# Side-chain swaps in a minibinder against a bdelloid NADAR domain-containing protein

The starting design was an 81-residue, three-helix minibinder that lay against a NADAR domain-containing protein from Bdelloidea, mainly through its first and third helices. All structures and binding effects described here were computed, not measured.

Target sequence: MCIWTPNHLKKKQVMSFNIRSQLSSFETELINRVHAHFPNNEPTKFLFFYTKASPFGNFYPSIIIDNGIQFHCTEQYMMYHKAKLFNDDETAQKILEATTPGKCRGLGRQVNHFNETVWTNNRTRIVSDGNYLKFTQHADLKEQLLNHQDTLFVEASPTDTIWGIGLAEDDPLIKQRSTWKGLNLMGYLLTDIAYRLRNEN

Starting binder: LKELAEEAKELLDNVLGVVLKSDDEEQRKIFKELYDEAYKAYIEFEEIVESGDFESPENIKKMEKFLEAMEKLKNEYIRWH

Predicted starting complex, target first:
Amino acid sequence: MCIWTPNHLKKKQVMSFNIRSQLSSFETELINRVHAHFPNNEPTKFLFFYTKASPFGNFYPSIIIDNGIQFHCTEQYMMYHKAKLFNDDETAQKILEATTPGKCRGLGRQVNHFNETVWTNNRTRIVSDGNYLKFTQHADLKEQLLNHQDTLFVEASPTDTIWGIGLAEDDPLIKQRSTWKGLNLMGYLLTDIAYRLRNEN
Amino acid sequence: LKELAEEAKELLDNVLGVVLKSDDEEQRKIFKELYDEAYKAYIEFEEIVESGDFESPENIKKMEKFLEAMEKLKNEYIRWH
């Protein structure tokens, strides 16, 4: 193999196509912290949820108030803070005015000056903060979250390998964590919030 | 090289899932266009890896096009998630 060709490809390999190897330090600490709560650092019970229909998903209608700003769901919270992260105040305002989670998501795609590394380094903290507010501000949702001791939450999304596992809920493979194709960051942050809230009592 | 091709295949499979299964028409259209370009470049890249000819200017250009197409695909996947 030519040194010129391998060196050129090695430089590009620094930018890697492996989404799962590109975890932030926050995300790595989150996953490790959650696993440490299970016997032998390995969950054996799972709660699978479908993102759009579930009270555990970001699309679920839930009023969240943070520093005088009202959000109608955690998707809106996420996309607003994505826009603020990139100093796109115009898009942030449009997101606050958007009436559905789908419109918020679409506007979040249009955020100006988007940088993939910066988003990766901040995304899970933002979503965790929004969900912490959601589950502390709604007693009925908090009760639902805390009703699953010794359980890892799992987002069963066939199309999302970042927030979910890349497998649908009806796939027989989902019961073995070794088969998952995604990071399940949504599941991990929910599990972490549940643990935090149990220990705040 | 083979490791890079494996990473590319995994990303292409993830994106194909979006193209086939997403309920968002705009997402499907954008990712189908990016997928088709990246997949074509990926096939050419695999042929170069199999041949072992990494020195010809034509093959170097194809490998660079592959890297660019895959990087664009990855960045858009992150943007949408």

Binder residues L4, E7, F66, L67, M70 and K74 gathered around F17, in a target loop. The binder's C-terminal end, Y77 to H81, met target R109, F114 and the loop from T159 to W163. Binder D23, D24 and E26 formed salt bridges with target K52, R105 and R109, respectively. Each variant was made from the best design so far, called the incumbent.

(1) The first variant combined S22Y, E64L and R79Y. Binder S22 had grazed target T159, E64 had no stable partner, and R79 had packed against target R109 and F114 while hydrogen-bonding to K82 and the R109 backbone. Predicted binding was weaker, and the starting design was retained. The variant could not be placed reliably, so its contacts could not show which swap was responsible.

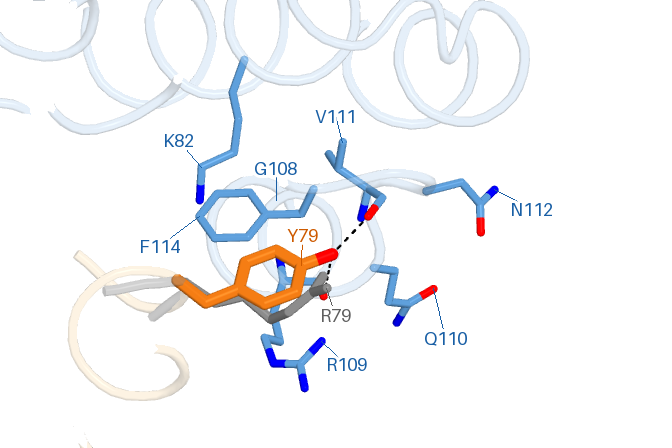
R79Y near target K82, R109 and F114, with the old side chain gray, the new one orange and target residues blue. Here and below, any dashes link polar atoms that lie close in one sampled model; the description keeps to bonds found in a majority of the models.

(2) A8G removed a helix 1 methyl group that had lightly touched target F17. The swap was predicted to be tolerated, without gain, and was not kept. Glycine made similarly faint contact, suggesting that the methyl contributed little.

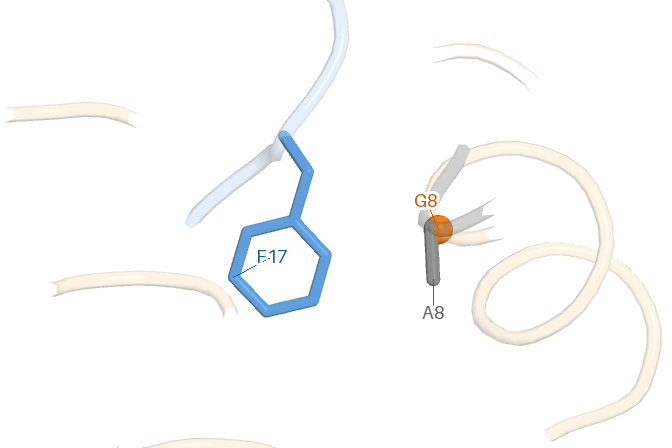
A8G beside target F17.

(3) H81R replaced the binder's last residue, which had rested on target D160 and I162 and hydrogen-bonded to T159 and W163. The variant was predicted to bind better and became the incumbent. Arginine preserved those hydrogen bonds, formed a salt bridge with target D160 and packed against W163. Its reach and positive charge probably suited this acidic spot. Binder E76 also gained a salt bridge with target R109.

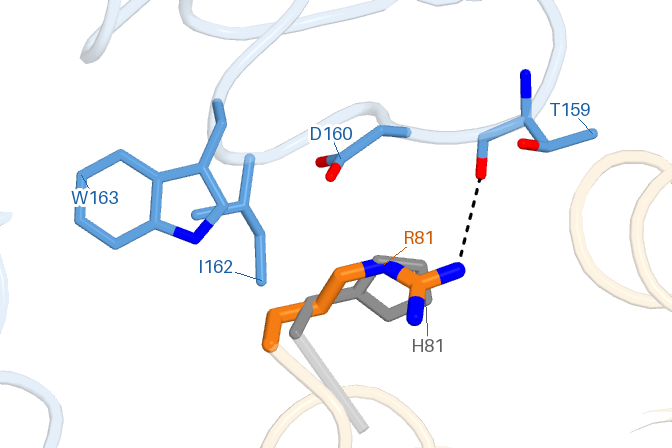
H81R with target T159, D160, I162 and W163.

(4) I78K altered a helix 3 residue that had lain against target I19 and E116. It was predicted to be severely damaging and was discarded. No dependable bound arrangement emerged. Despite the nearby glutamate, the site probably required a compact hydrophobic side chain, since partly burying a charge is costly.

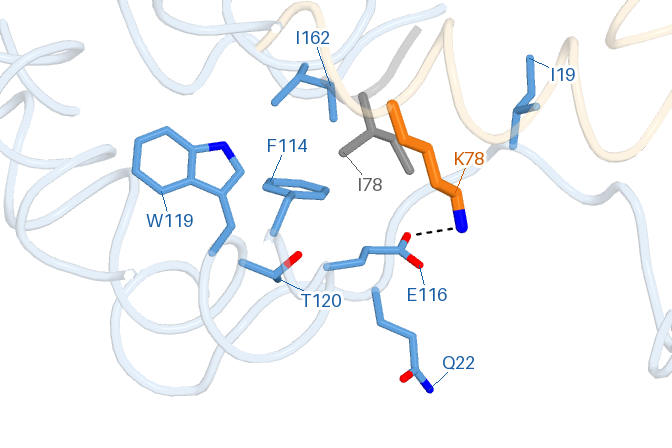
I78K among target I19, F114, E116, W119 and I162.

(5) Q27F changed a helix 2 residue that had just reached target R105. The calculation disfavored it, and the incumbent stood. Phenylalanine found no lasting partner, binder D23 lost its salt bridge to target K52, and binder K74 lost its hydrogen bond to target S16. An aromatic ring may have been a poor match for this charged edge.

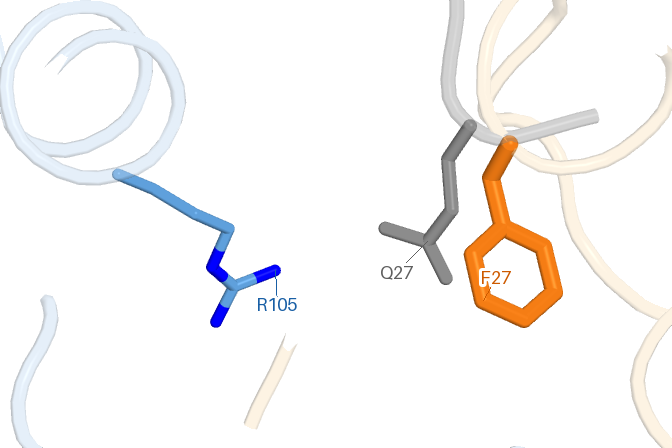
Q27F beside target R105.

(6) N14I, R79A and R81H came together. Binder N14 had skimmed target P158, T159 and T161, R79 had engaged target K82, R109, V111 and F114, and R81 had paired with target D160. Predicted binding was about the same, and nothing was carried forward. H81 lacked the salt bridge, I14 packed against target T161, and A79 retained the packing and its backbone hydrogen bond. Gains at position 14 or 79 may have offset the reversal at 81.

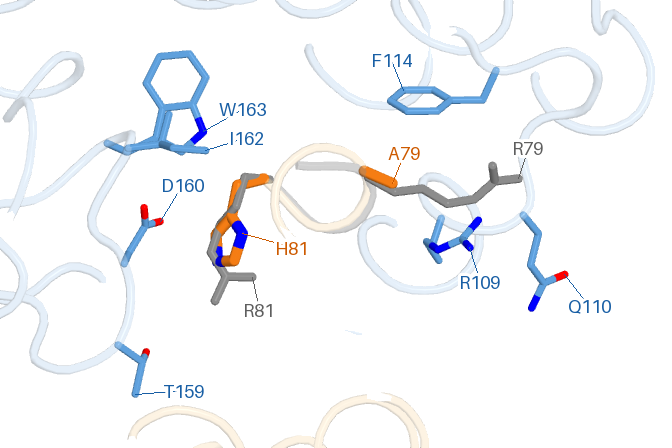
R81H and R79A with target R109, F114, D160 and W163.

(7) M63W, M70Y and Y77N all lay in helix 3. Binder M63 had touched target W4, M70 had touched target F17, and Y77 had hydrogen-bonded to target T159 and T161 while resting on I162. The set was predicted to be neutral and was not adopted. The binder shifted, with W63 meeting target K10 and V14, and Y70 meeting target F17 and I19. Binder N77 made only marginal contact, and E7 lost its hydrogen bonds. The new aromatic packing possibly compensated.

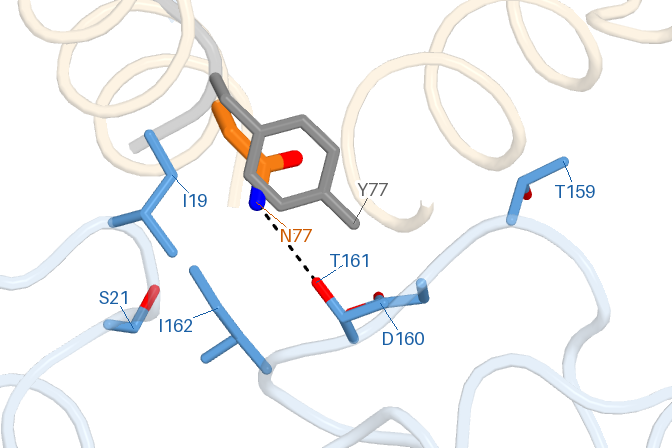
Y77N near target I19, T159, T161 and I162.

(8) L1M and N14L changed the binder's first residue, which had packed against target W4, and the asparagine at the fringe of target P158, T159 and T161. The pair was predicted to improve binding, and both swaps were kept. L14 settled against target T159 and T161, whereas M1 only brushed target L9. Leucine covering the threonines' nonpolar surfaces seemed the likelier cause, although neither swap was tested alone.

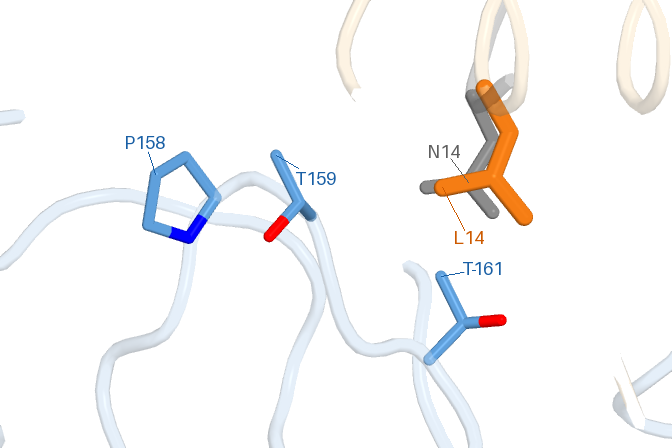
N14L with target P158, T159 and T161.

(9) The next variant carried E7D, K21H and R81Q. Binder E7 had hydrogen-bonded to target S16 and the F17 backbone, K21 had leaned on target T159, and R81 had bridged to target D160. Predicted binding was much weaker, and the variant was dropped. All those interactions disappeared, though Q81 still met target I162 and W163. Aspartate's shorter reach and glutamine's lack of charge were plausible causes, but the effects could not be separated.

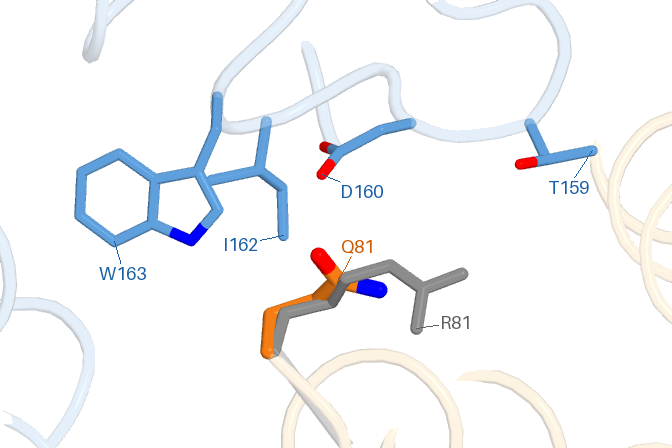
R81Q with target T159, D160, I162 and W163.

(10) L67Y, M70K and N75E were applied to helix 3, where L67 had contacted target M15 and F17, M70 target F17, and N75 target E116. The swaps were predicted to impair binding and were not retained. Y67 lay against target L9 instead, K70 had no persistent contact, and E75 scarcely reached target E116. Thinner hydrophobic cover on target F17, and perhaps repulsion between the glutamates, could explain the result.

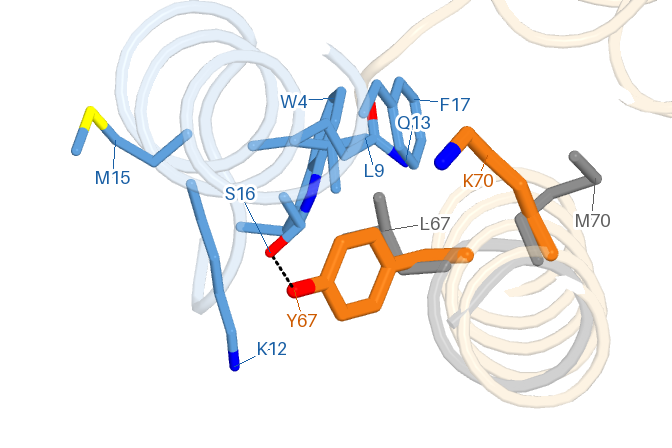
L67Y and M70K near target L9, M15 and F17.

(11) F54Y changed a binder loop residue with no consistent contact, and N75H changed the neighbor of target E116. Predicted binding was essentially unchanged, so the incumbent remained. Y54 reached target I3 and W4, while H75 packed against target F114 and hydrogen-bonded to E116. The contacts did not explain why these additions brought no benefit.

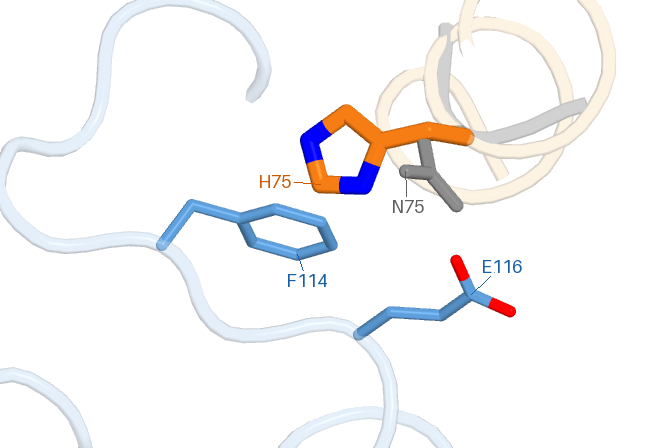
N75H with target F114 and E116.

(12) E50K, F54Y and L67F were combined. Of the original binder residues, only L67 had steadily touched the target, at M15 and F17. The calculation favored this variant, which became the incumbent. F67 packed against target Q13 and F17, while K50 and Y54 stayed out of regular contact. Aromatic packing on target F17 was the most direct explanation, though indirect effects of the other swaps remained possible.

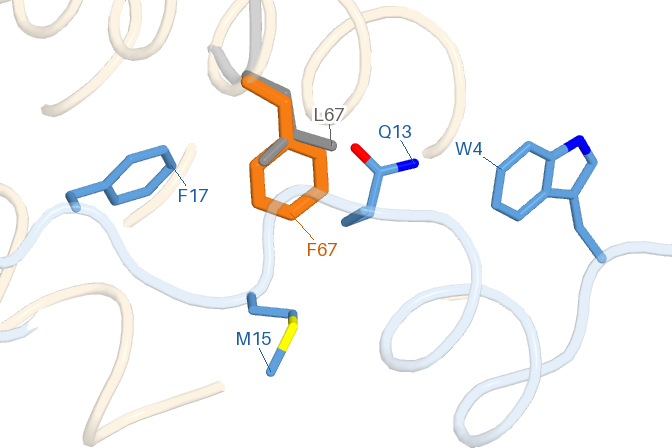
L67F near target Q13, M15 and F17.

(13) D23N, D24E and F66L followed. Binder D23 had formed salt bridges with target K52 and R105, D24 had paired with target R105, and F66 had rested on target F17. The variant was predicted to bind far worse and was set aside. The salt bridges vanished, even though E24 kept its charge, and L66 hardly met target F17. Losses at either patch, or both, were probably responsible.

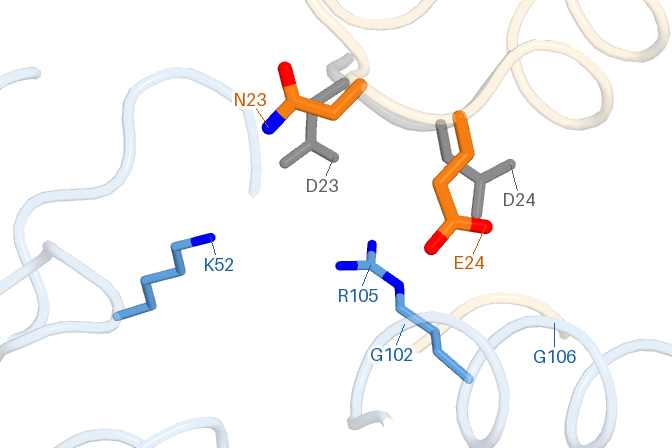
D24E and D23N near target K52, G102 and R105.

(14) G17P and Q27E replaced binder residues in glancing contact with target T159 and R105, respectively. They were predicted to be tolerated but did not displace the incumbent. P17 grazed target P158 and T159. E27 gained a salt bridge to target R105 as binder D23 lost its own, suggesting a mere exchange of partners.

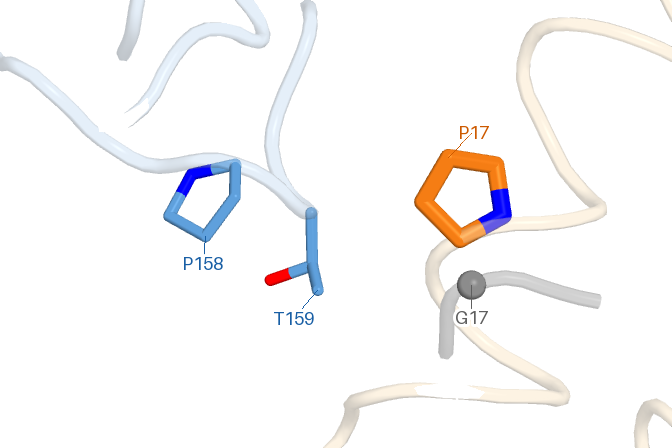
G17P beside target P158 and T159.

(15) E71R reversed the charge of a helix 3 residue that had packed against target V14. Predicted binding stayed about level, and the swap was not kept. Arginine only skimmed target M15 and F17, consistent with a peripheral position where charge mattered little.

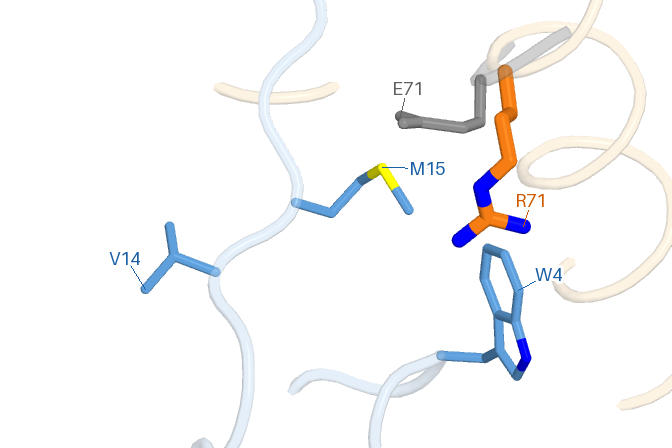
E71R near target W4, V14 and M15.

(16) Q27E and N75H were joined with Y42N. Binder Q27 had brushed target R105, N75 had touched target E116, and Y42 had no regular partner. The calculation showed no clear preference, and the incumbent stayed. H75 again engaged target F114 and E116. E27 paired with target R105 while binder D23 and D24 lost their bridges to it, so the acids apparently competed for the same arginine.

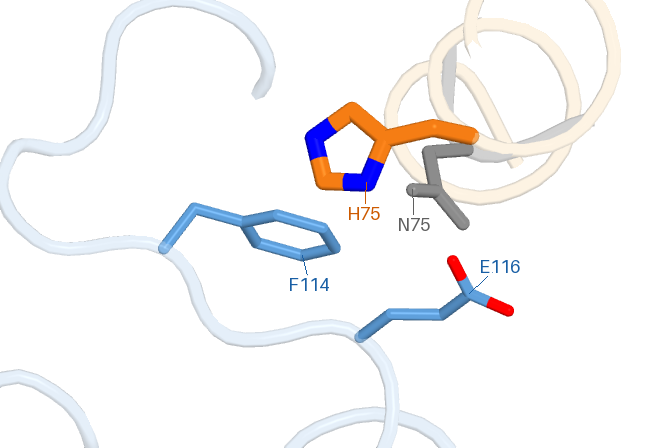
N75H beside target F114 and E116.

The best design overall was variant 12, which carried L1M, N14L, E50K, F54Y, L67F and H81R. It was predicted to bind far better than the starting design, and its interface was modelled with confidence.

Final binder: MKELAEEAKELLDLVLGVVLKSDDEEQRKIFKELYDEAYKAYIEFEEIVKSGDYESPENIKKMEKFFEAMEKLKNEYIRWR

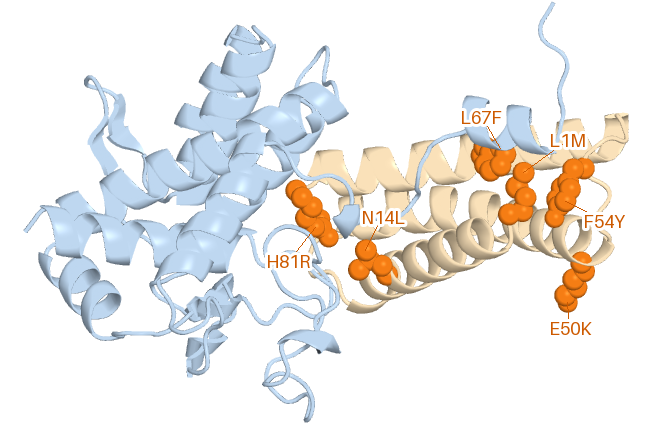
The final complex, with the target pale blue, the binder pale orange and side chains that differ from the start shown as orange spheres.

The predictions favored a binder that enclosed target F17 in hydrophobic side chains, here L4, F66, F67 and M70, with E7 and K74 hydrogen-bonding to the same loop. At the target's T159 to W163 loop, they favored arginine at binder position 81 to pair with target D160, and probably an aliphatic residue at 14. Binder Y77 also hydrogen-bonded there, although its loss was tolerated alongside new aromatic residues elsewhere. Binder position 78 appeared to need a hydrophobic side chain, while aspartates at 23 and 24 suited target K52 and R105.

The calculations argued against lysine at binder position 78 and phenylalanine at 27. With less certainty, because the swaps came in groups, they also disfavored shortening E7, neutralizing R81, disturbing the aspartate pair, or putting smaller or charged residues into the hydrophobic cluster around target F17. Variants offering target R105 an extra acid brought no predicted gain.